# Designing a minibinder against a DUF3800 protein

A tyrosine on a beta strand marks the binding site on this target, a DUF3800 domain-containing protein from Streptosporangiaceae. The site also includes several arginines, acidic residues and nonpolar side chains.

Target sequence: MKHAFVDESARGGYLICAVAIAPADLPASRRALRKLCKPGQQRIHMASESDSRRREILSMIDGIEVAAHVYQAELAKSAQRVVRDDCFRAAVPSLIAMGVSRLIIESCNQDRQDRLVIHEALSKADAHDLLVYGHDRPALEPLLWVPDALAWAYGKGGDWRRRTRGAIQGVIKV

Starting 64-residue minibinder: MVKLKKLAEDEYEIEKDGKPAAHIRDLDDKFFVISVNKKGDNITELVDRKNIKKYIKELMEKLK

Predicted structure:
Amino acid sequence: MKHAFVDESARGGYLICAVAIAPADLPASRRALRKLCKPGQQRIHMASESDSRRREILSMIDGIEVAAHVYQAELAKSAQRVVRDDCFRAAVPSLIAMGVSRLIIESCNQDRQDRLVIHEALSKADAHDLLVYGHDRPALEPLLWVPDALAWAYGKGGDWRRRTRGAIQGVIKV
Amino acid sequence: MVKLKKLAEDEYEIEKDGKPAAHIRDLDDKFFVISVNKKGDNITELVDRKNIKKYIKELMEKLK
Repeated sequence: MKHAFVDESARGGYLICAVAIAPADLPASRRALRKLCKPGQQRIHMASESDSRRREILSMIDGIEVAAHVYQAELAKSAQRVVRDDCFRAAVPSLIAMGVSRLIIESCNQDRQDRLVIHEALSKADAHDLLVYGHDRPALEPLLWVPDALAWAYGKGGDWRRRTRGAIQGVIKV
Repeated sequence: MVKLKKLAEDEYEIEKDGKPAAHIRDLDDKFFVISVNKKGDNITELVDRKNIKKYIKELMEKLK
């Protein structure tokens, strides 16, 4: 069984990144991620970092045993909320098939809508008892910094995307 | 069958019939973070450390 952590990016198109990790690896990974924080810094946020820091963060992530998957949609065709819902509709059955039993999403102003869409997707798959899901804040859950970083780098493209190839194991068009 | 299972340092799961019913994370010196699956509608809350044993006991009884 694995736990998954999710964040979004709208750079050049809409995507969500789901990062799966074994529960046994959570404490050590959290400690390693917290060491990246400067004094007083409560979380890592890739968009707010220098390029030097971004490279350091991605290098640290390469040292954590994770399996990430990107669910990508075109933002220009629909409102961001609609494409986000479609990404979760695709992600939920995919994550269940990978053995994910816990799903944590970065909290935002769409938390209630996320829960409705995930509940519907689980019901359609007859899988509502296979997943514990919810939202959390990055300051409280460093594992959310990993999909933040990977989503940013993948969406940015070029060399940044190449730096995600050790972690991102699949890209699913929605 | 309802079981409390330690997954790792600071990570616990309550299973019902081998399936995830709740997740418990020891967050800091004051709180635990608990997510509960209520028939597919999941609820997450902070639970004070002094109340955690009672909370878990009551939750496990409700799941039986």

Nothing here is measured: the structures are predicted, and each outcome reflects a computed assessment of the interface. Every change is made in the binder, and each mutant is compared with the parent, the best design so far. Changes carry forward only when a mutant becomes the parent.

1. Problem: What do Glu13Leu in strand 2 and Arg25Tyr in strand 3 do? Solution: Predicted affinity falls sharply, and no reliable pose emerges. Glu13 only grazes target Ser101, but Arg25 forms a salt bridge with target Glu141 and a hydrogen bond to the Leu140 backbone. Losing that positive charge probably outweighs any relief of repulsion from nearby target Arg30.

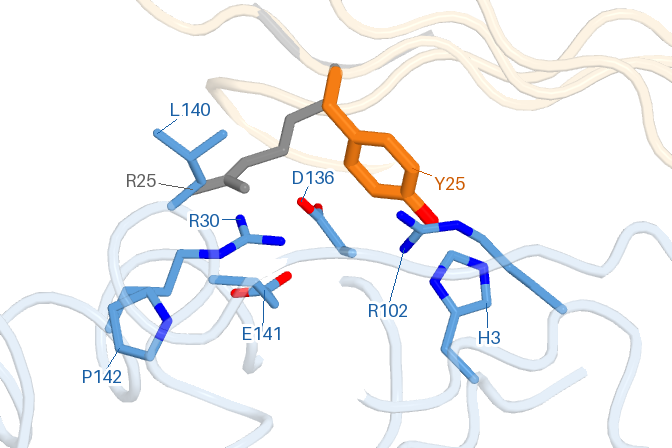
Arg25Tyr is overlaid on the parent's pose, with the old side chain gray, the new one orange, and target residues including Arg30, Leu140 and Glu141 blue. The close-ups each come from a single predicted structure, whose polar contacts are dashed; some don't hold up in repeat predictions, and the text doesn't count them.

2. Problem: How do Glu11Asp in strand 2 and Asn42Gln in strand 5 fare? Solution: The mutant is predicted to bind far more weakly and cannot be placed with confidence. Glu11 rests against target Leu26 and pairs with Arg30, while binder Asn42 hydrogen-bonds to the backbone of target Tyr133. Both changes keep the functional group but alter its reach, suggesting that length matters at one position or both.

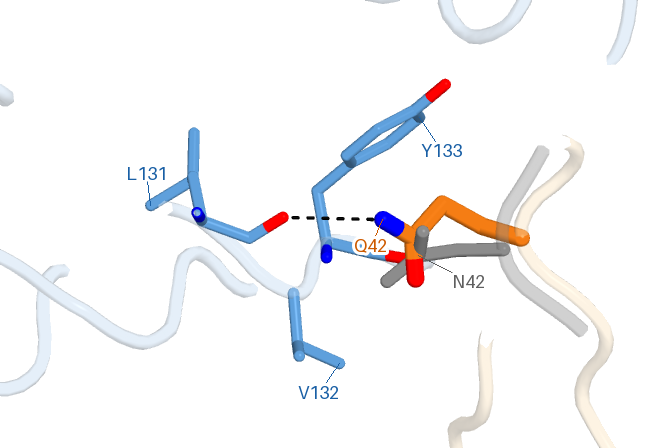
Asn42Gln appears beside target Leu131, Val132 and Tyr133.

3. Problem: What follows from Ala8Glu, Glu11Asp and Gly40Asn? Solution: The combination is computed to be highly unfavorable, leaving the pose uncertain. Ala8 in strand 1 touches target Ala24 and Pro27, a nonpolar patch that may suit glutamate poorly. Shortening Glu11 could strain its salt bridge, and replacing Gly40 in strand 5 could disturb its backbone hydrogen bond to target Tyr133.

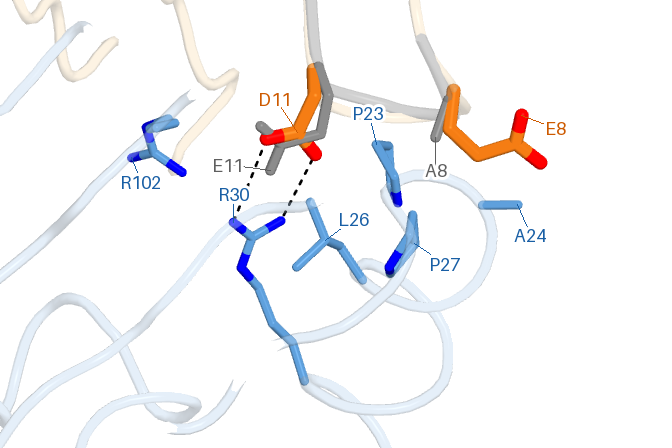
Glu11Asp and Ala8Glu are shown with target Ala24, Leu26, Pro27 and Arg30.

4. Problem: What happens with Pro20Phe in strand 3 and Asn42Gln? Solution: They are predicted to impair binding severely, and no dependable complex results. Pro20 lies against target Leu130 and Val132, where a phenyl ring may not fit. Glutamine may again overshoot the target's Tyr133 backbone, although neither change is tested alone.

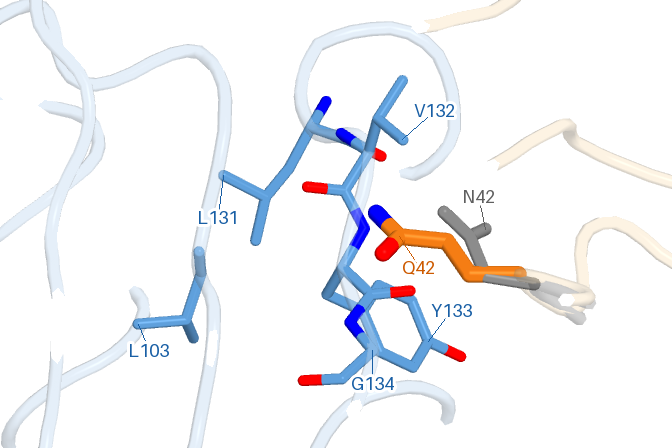
Asn42Gln is overlaid on the parent's pose near target Val132 and Tyr133.

5. Problem: How do Leu7Glu in strand 1 and Ile34Gln in strand 4 fare? Solution: Predicted affinity rises, and this mutant becomes the parent. Glu7 keeps leucine's contact with target Pro23 and adds a hydrogen bond to His3. Position 34, previously without a stable partner, now touches and hydrogen-bonds to target Arg102. Either bond could contribute, as could new packing of binder Phe32 against target Ile104 and Asp136.

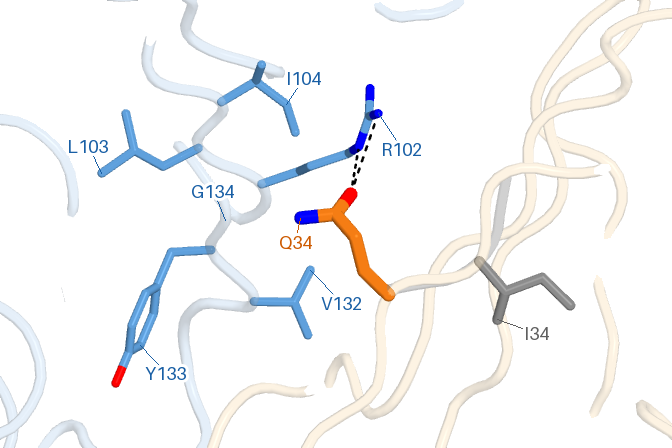
Ile34Gln is drawn with target Arg102, Ile104 and Val132.

6. Problem: What do Ala8Ile, Glu15Leu and Asn42Met do? Solution: The mutant is predicted to bind more weakly. Ile8 extends its packing from target Pro27 to Pro23 and Leu26, while position 15 in strand 2 makes no lasting contact either way. Met42 still touches target Val132 and Tyr133 but loses the hydrogen bond to the Tyr133 backbone, the likeliest cost.

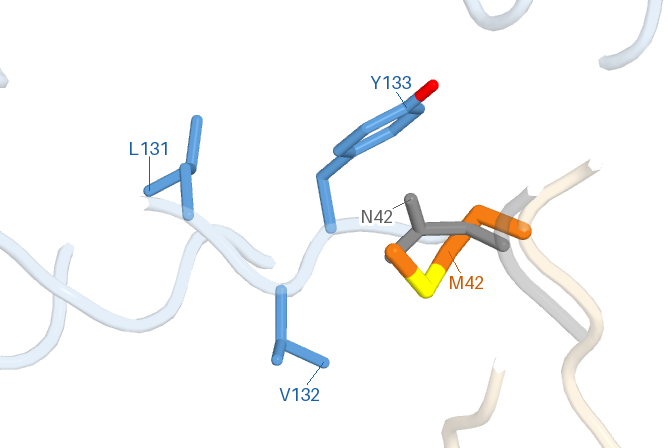
Asn42Met sits beside target Leu131, Val132 and Tyr133.

7. Problem: What follows from Glu7Ile and Gln34Arg? Solution: Predicted affinity falls steeply, with no trustworthy pose. Isoleucine cannot reproduce the side-chain hydrogen bond to target His3. Arginine replaces a neutral partner of target Arg102 with a like charge, which plausibly repels it.

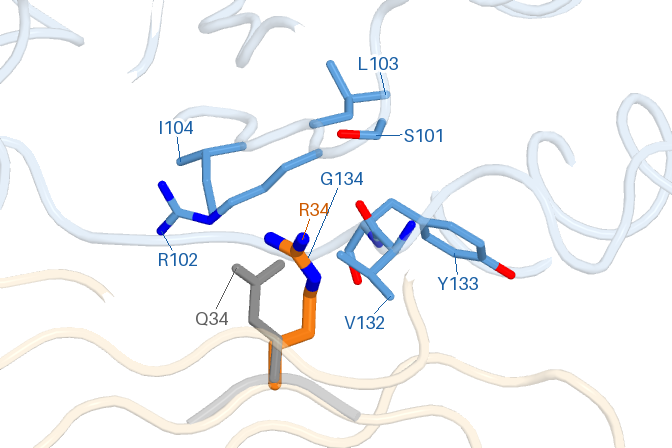
Gln34Arg is overlaid on the parent's pose near target Arg102 and Val132.

8. Problem: What happens with Glu13Gln and Pro20Thr? Solution: The pair is computed to be unfavorable. Gln13 gains only a glancing contact with target Ser101, while Thr20 trades proline's contacts with target Ser101 and Leu130 for Val132. The compact, rigid proline ring may suit this surface better.

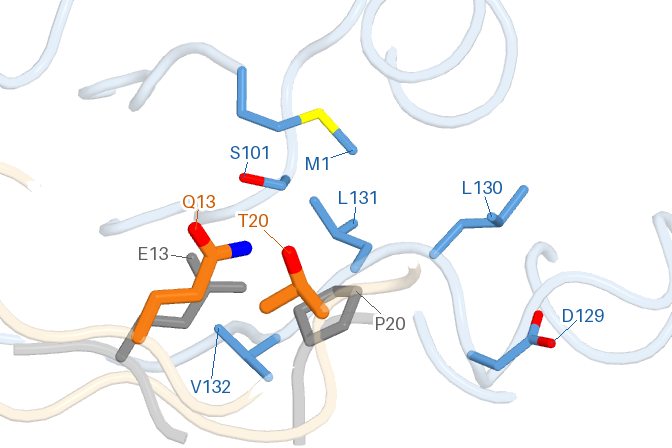
Pro20Thr and Glu13Gln appear with target Ser101, Leu130 and Val132.

9. Problem: How do His23Ser in strand 3 and Gln34Tyr fare? Solution: They are predicted to impair binding greatly, and the binder's placement becomes uncertain. Both original residues lie against target Arg102. Serine may be too short to reach it, and tyrosine too bulky to preserve glutamine's hydrogen bond.

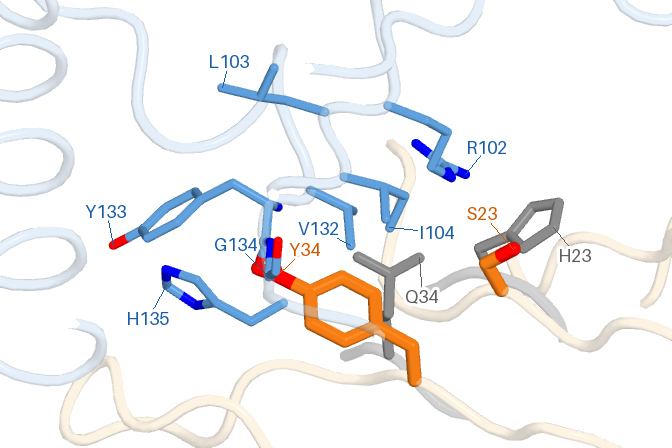
Gln34Tyr and His23Ser are shown with target Arg102, Ile104 and Val132.

10. Problem: What do Asp41Glu and Asn42Ser, both in strand 5, do? Solution: The mutant is predicted to bind more tightly and becomes the parent. Asp41 has no stable partner, whereas the longer Glu41 reaches target His119, which also gains a hydrogen bond from the binder's Lys39 backbone. Ser42 still touches target Tyr133 and bonds to its backbone. The smaller side chain may help the strand settle, but the two effects cannot be separated.

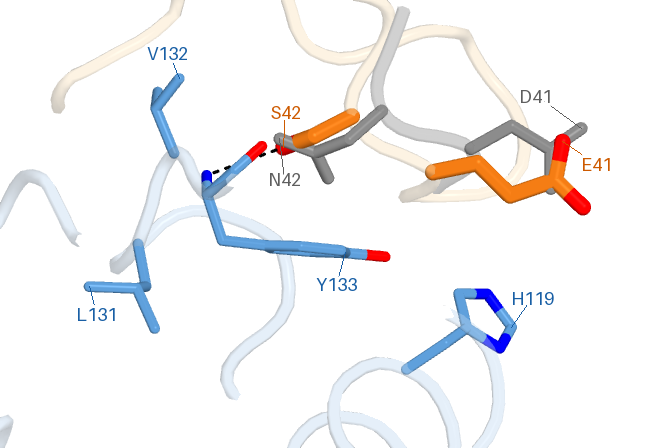
Asn42Ser and Asp41Glu are drawn with target His119 and Tyr133.

11. Problem: What follows from Gln34Ile, Ile43Thr and Asn51Asp? Solution: Together they are predicted to improve binding, and all three carry forward. The restored Ile34 gives up target Arg102, keeps Val132 and adds Tyr133, so glutamine's hydrogen bond appears dispensable. Thr43 in strand 5 just brushes target Arg115, and Asp51 in the binder's helix has no steady partner. Binder Arg25 gains a salt bridge to target Asp136, which may help, though the contacts do not identify the responsible change.

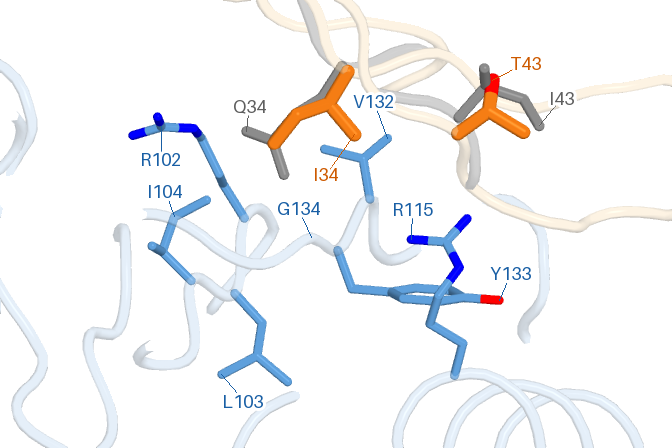
Gln34Ile and Ile43Thr appear with target Arg102, Arg115, Val132 and Tyr133.

12. Problem: What happens with Ala21Met, Arg25Trp and Ser42Trp? Solution: Predicted affinity falls heavily, and no convincing pose remains. Ala21 in strand 3 scarcely meets target Val132, so the tryptophans are the likelier causes. One removes the charge that pairs with target Asp136 and Glu141, and the other replaces a small hydroxyl group at the target's Tyr133 backbone with a large ring.

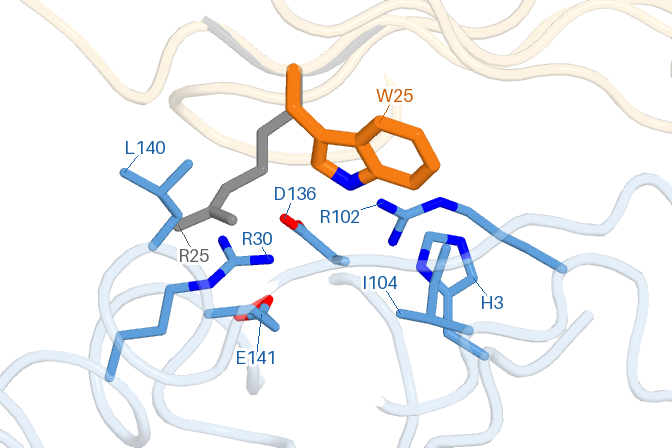
Arg25Trp is overlaid on the parent's pose near target Asp136 and Glu141.

13. Problem: How do Ile34Tyr, Glu41Tyr and Ser42Tyr fare? Solution: The set is computed to be strongly unfavorable. Tyr34 swaps its packing for a hydrogen bond to target Asp136, and Tyr41 leaves target His119 to bond with Arg115 and His135. Tyr42 packs more widely and retains a backbone bond with target Tyr133 but loses serine's side-chain bond. The contacts alone do not explain so large a decline, though the rings may distort the fit.

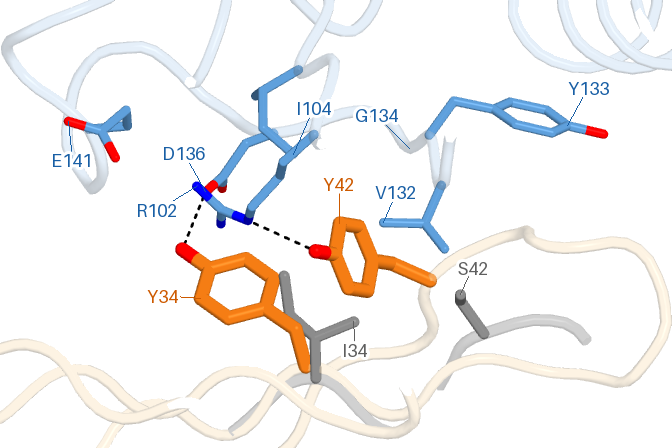
Ser42Tyr and Ile34Tyr appear near target Tyr133 and Asp136, with the parent overlaid on the mutant's pose.

14. Problem: What do Glu9Asp and Ser42Val do? Solution: The mutant is predicted to bind much more weakly. In its loop, the shorter Asp9 loses the salt bridge to target Arg31 and hardly reaches Pro27. Val42 touches target Arg115 and Tyr133 without serine's hydrogen bonds to them, and binder Glu41 loses target His119. Packing apparently cannot replace these polar links.

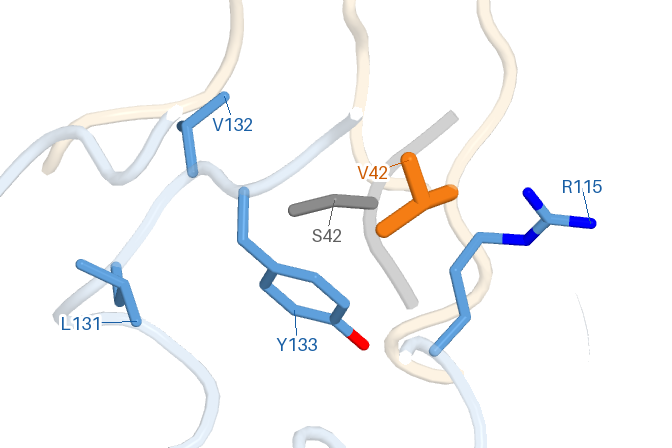
Ser42Val is shown with target Arg115, Val132 and Tyr133.

15. Problem: What follows from Glu11Tyr and Phe32Pro? Solution: They are predicted to impair binding markedly, leaving no reliable arrangement. Tyrosine removes the charge that pairs with target Arg30. Phe32 only skims the target around Ile104 and Asp136, but proline lacks a backbone hydrogen-bond donor and may disrupt the binder's strand 4.

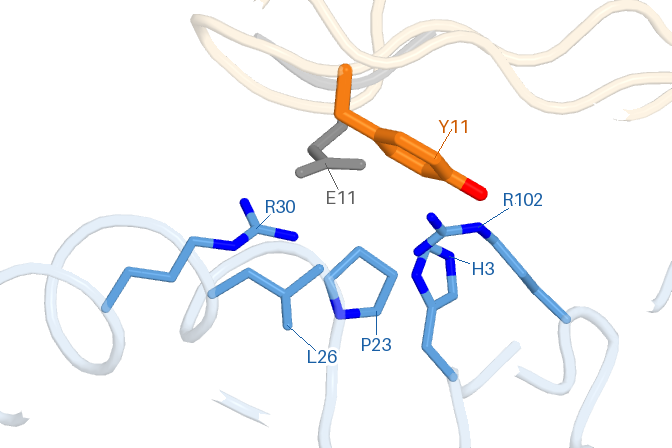
Glu11Tyr is overlaid on the parent's pose near target Leu26 and Arg30.

16. Problem: What happens with Glu7Leu and Arg25Trp? Solution: The pair is computed to be very unfavorable, and the pose is unresolved. Leucine forfeits the hydrogen bond to target His3, while tryptophan cannot form salt bridges with target Asp136 and Glu141. Because the starting design docks with Leu7, the loss of Arg25 is the stronger suspect.

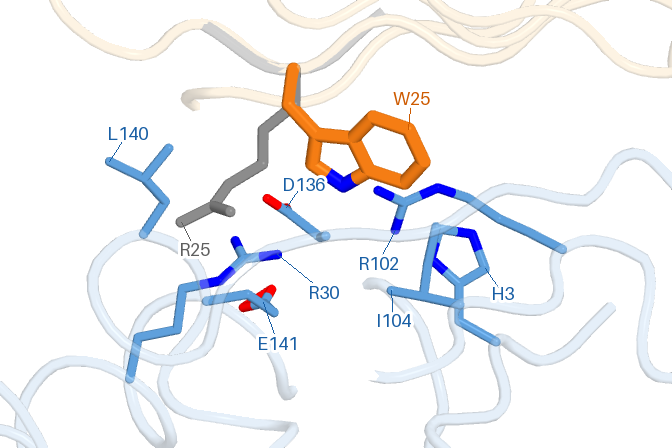
Arg25Trp is overlaid on the parent's pose beside target Arg30, Asp136 and Glu141.

17. Problem: How do Glu11Phe, Lys19Gly and Pro20Val fare? Solution: Predicted affinity falls far below the parent's. The pose shifts, and none of the new residues holds a contact. Glu11 and Lys19 (strand 3) pair with target Arg30 and Asp129 in the parent, so these salt bridges may help orient the binder. Links from binder Glu7 and Glu9 to target His3 and Arg31 also disappear.

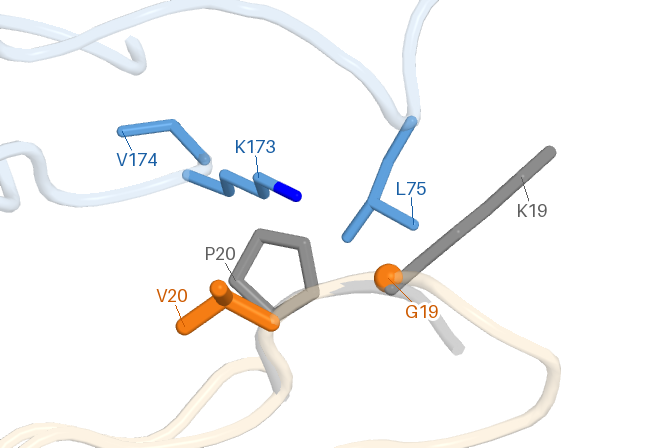
Pro20Val and Lys19Gly appear with target Leu75, Lys173 and Val174, with the parent overlaid on the mutant's pose.

The best design overall is mutant 11, which has a confidently modelled interface and is predicted to bind far more tightly than the start. It carries Leu7Glu, Asp41Glu, Asn42Ser, Ile43Thr and Asn51Asp.

Final sequence: MVKLKKEAEDEYEIEKDGKPAAHIRDLDDKFFVISVNKKGESTTELVDRKDIKKYIKELMEKLK

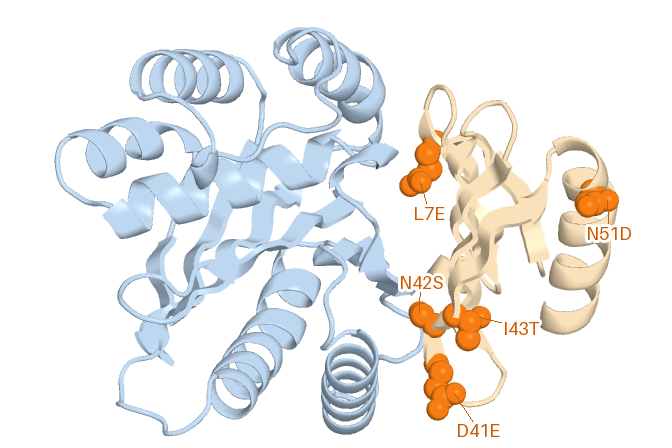
The final complex shows the target in pale blue and the binder in pale orange, with side chains that differ from the start as orange spheres.

The predictions favor a binder that matches this target's scattered charges and polar groups, although every preference is inferred from combined changes. Glutamates at binder positions 7, 9 and 11 meet target His3, Arg31 and Arg30, respectively. Binder Lys19 pairs with target Asp129, and binder Arg25 with target Asp136 and Glu141. In strand 5, the favored pairing is glutamate at 41, reaching target His119, and a small hydrogen-bonding residue such as serine at 42, facing the target's Tyr133 backbone. Binder Ala8, Pro20, His23 and Ile34 supply packing, with glutamine also tolerated at 34.

The predictions disfavor combinations that shorten or remove the salt-bridging side chains, put arginine beside target Arg102, introduce proline into strand 4, or place aromatic rings at binder positions 11, 20, 25, 34 or 42. At position 42, they also count against long or nonpolar side chains, even when these still pack against the target.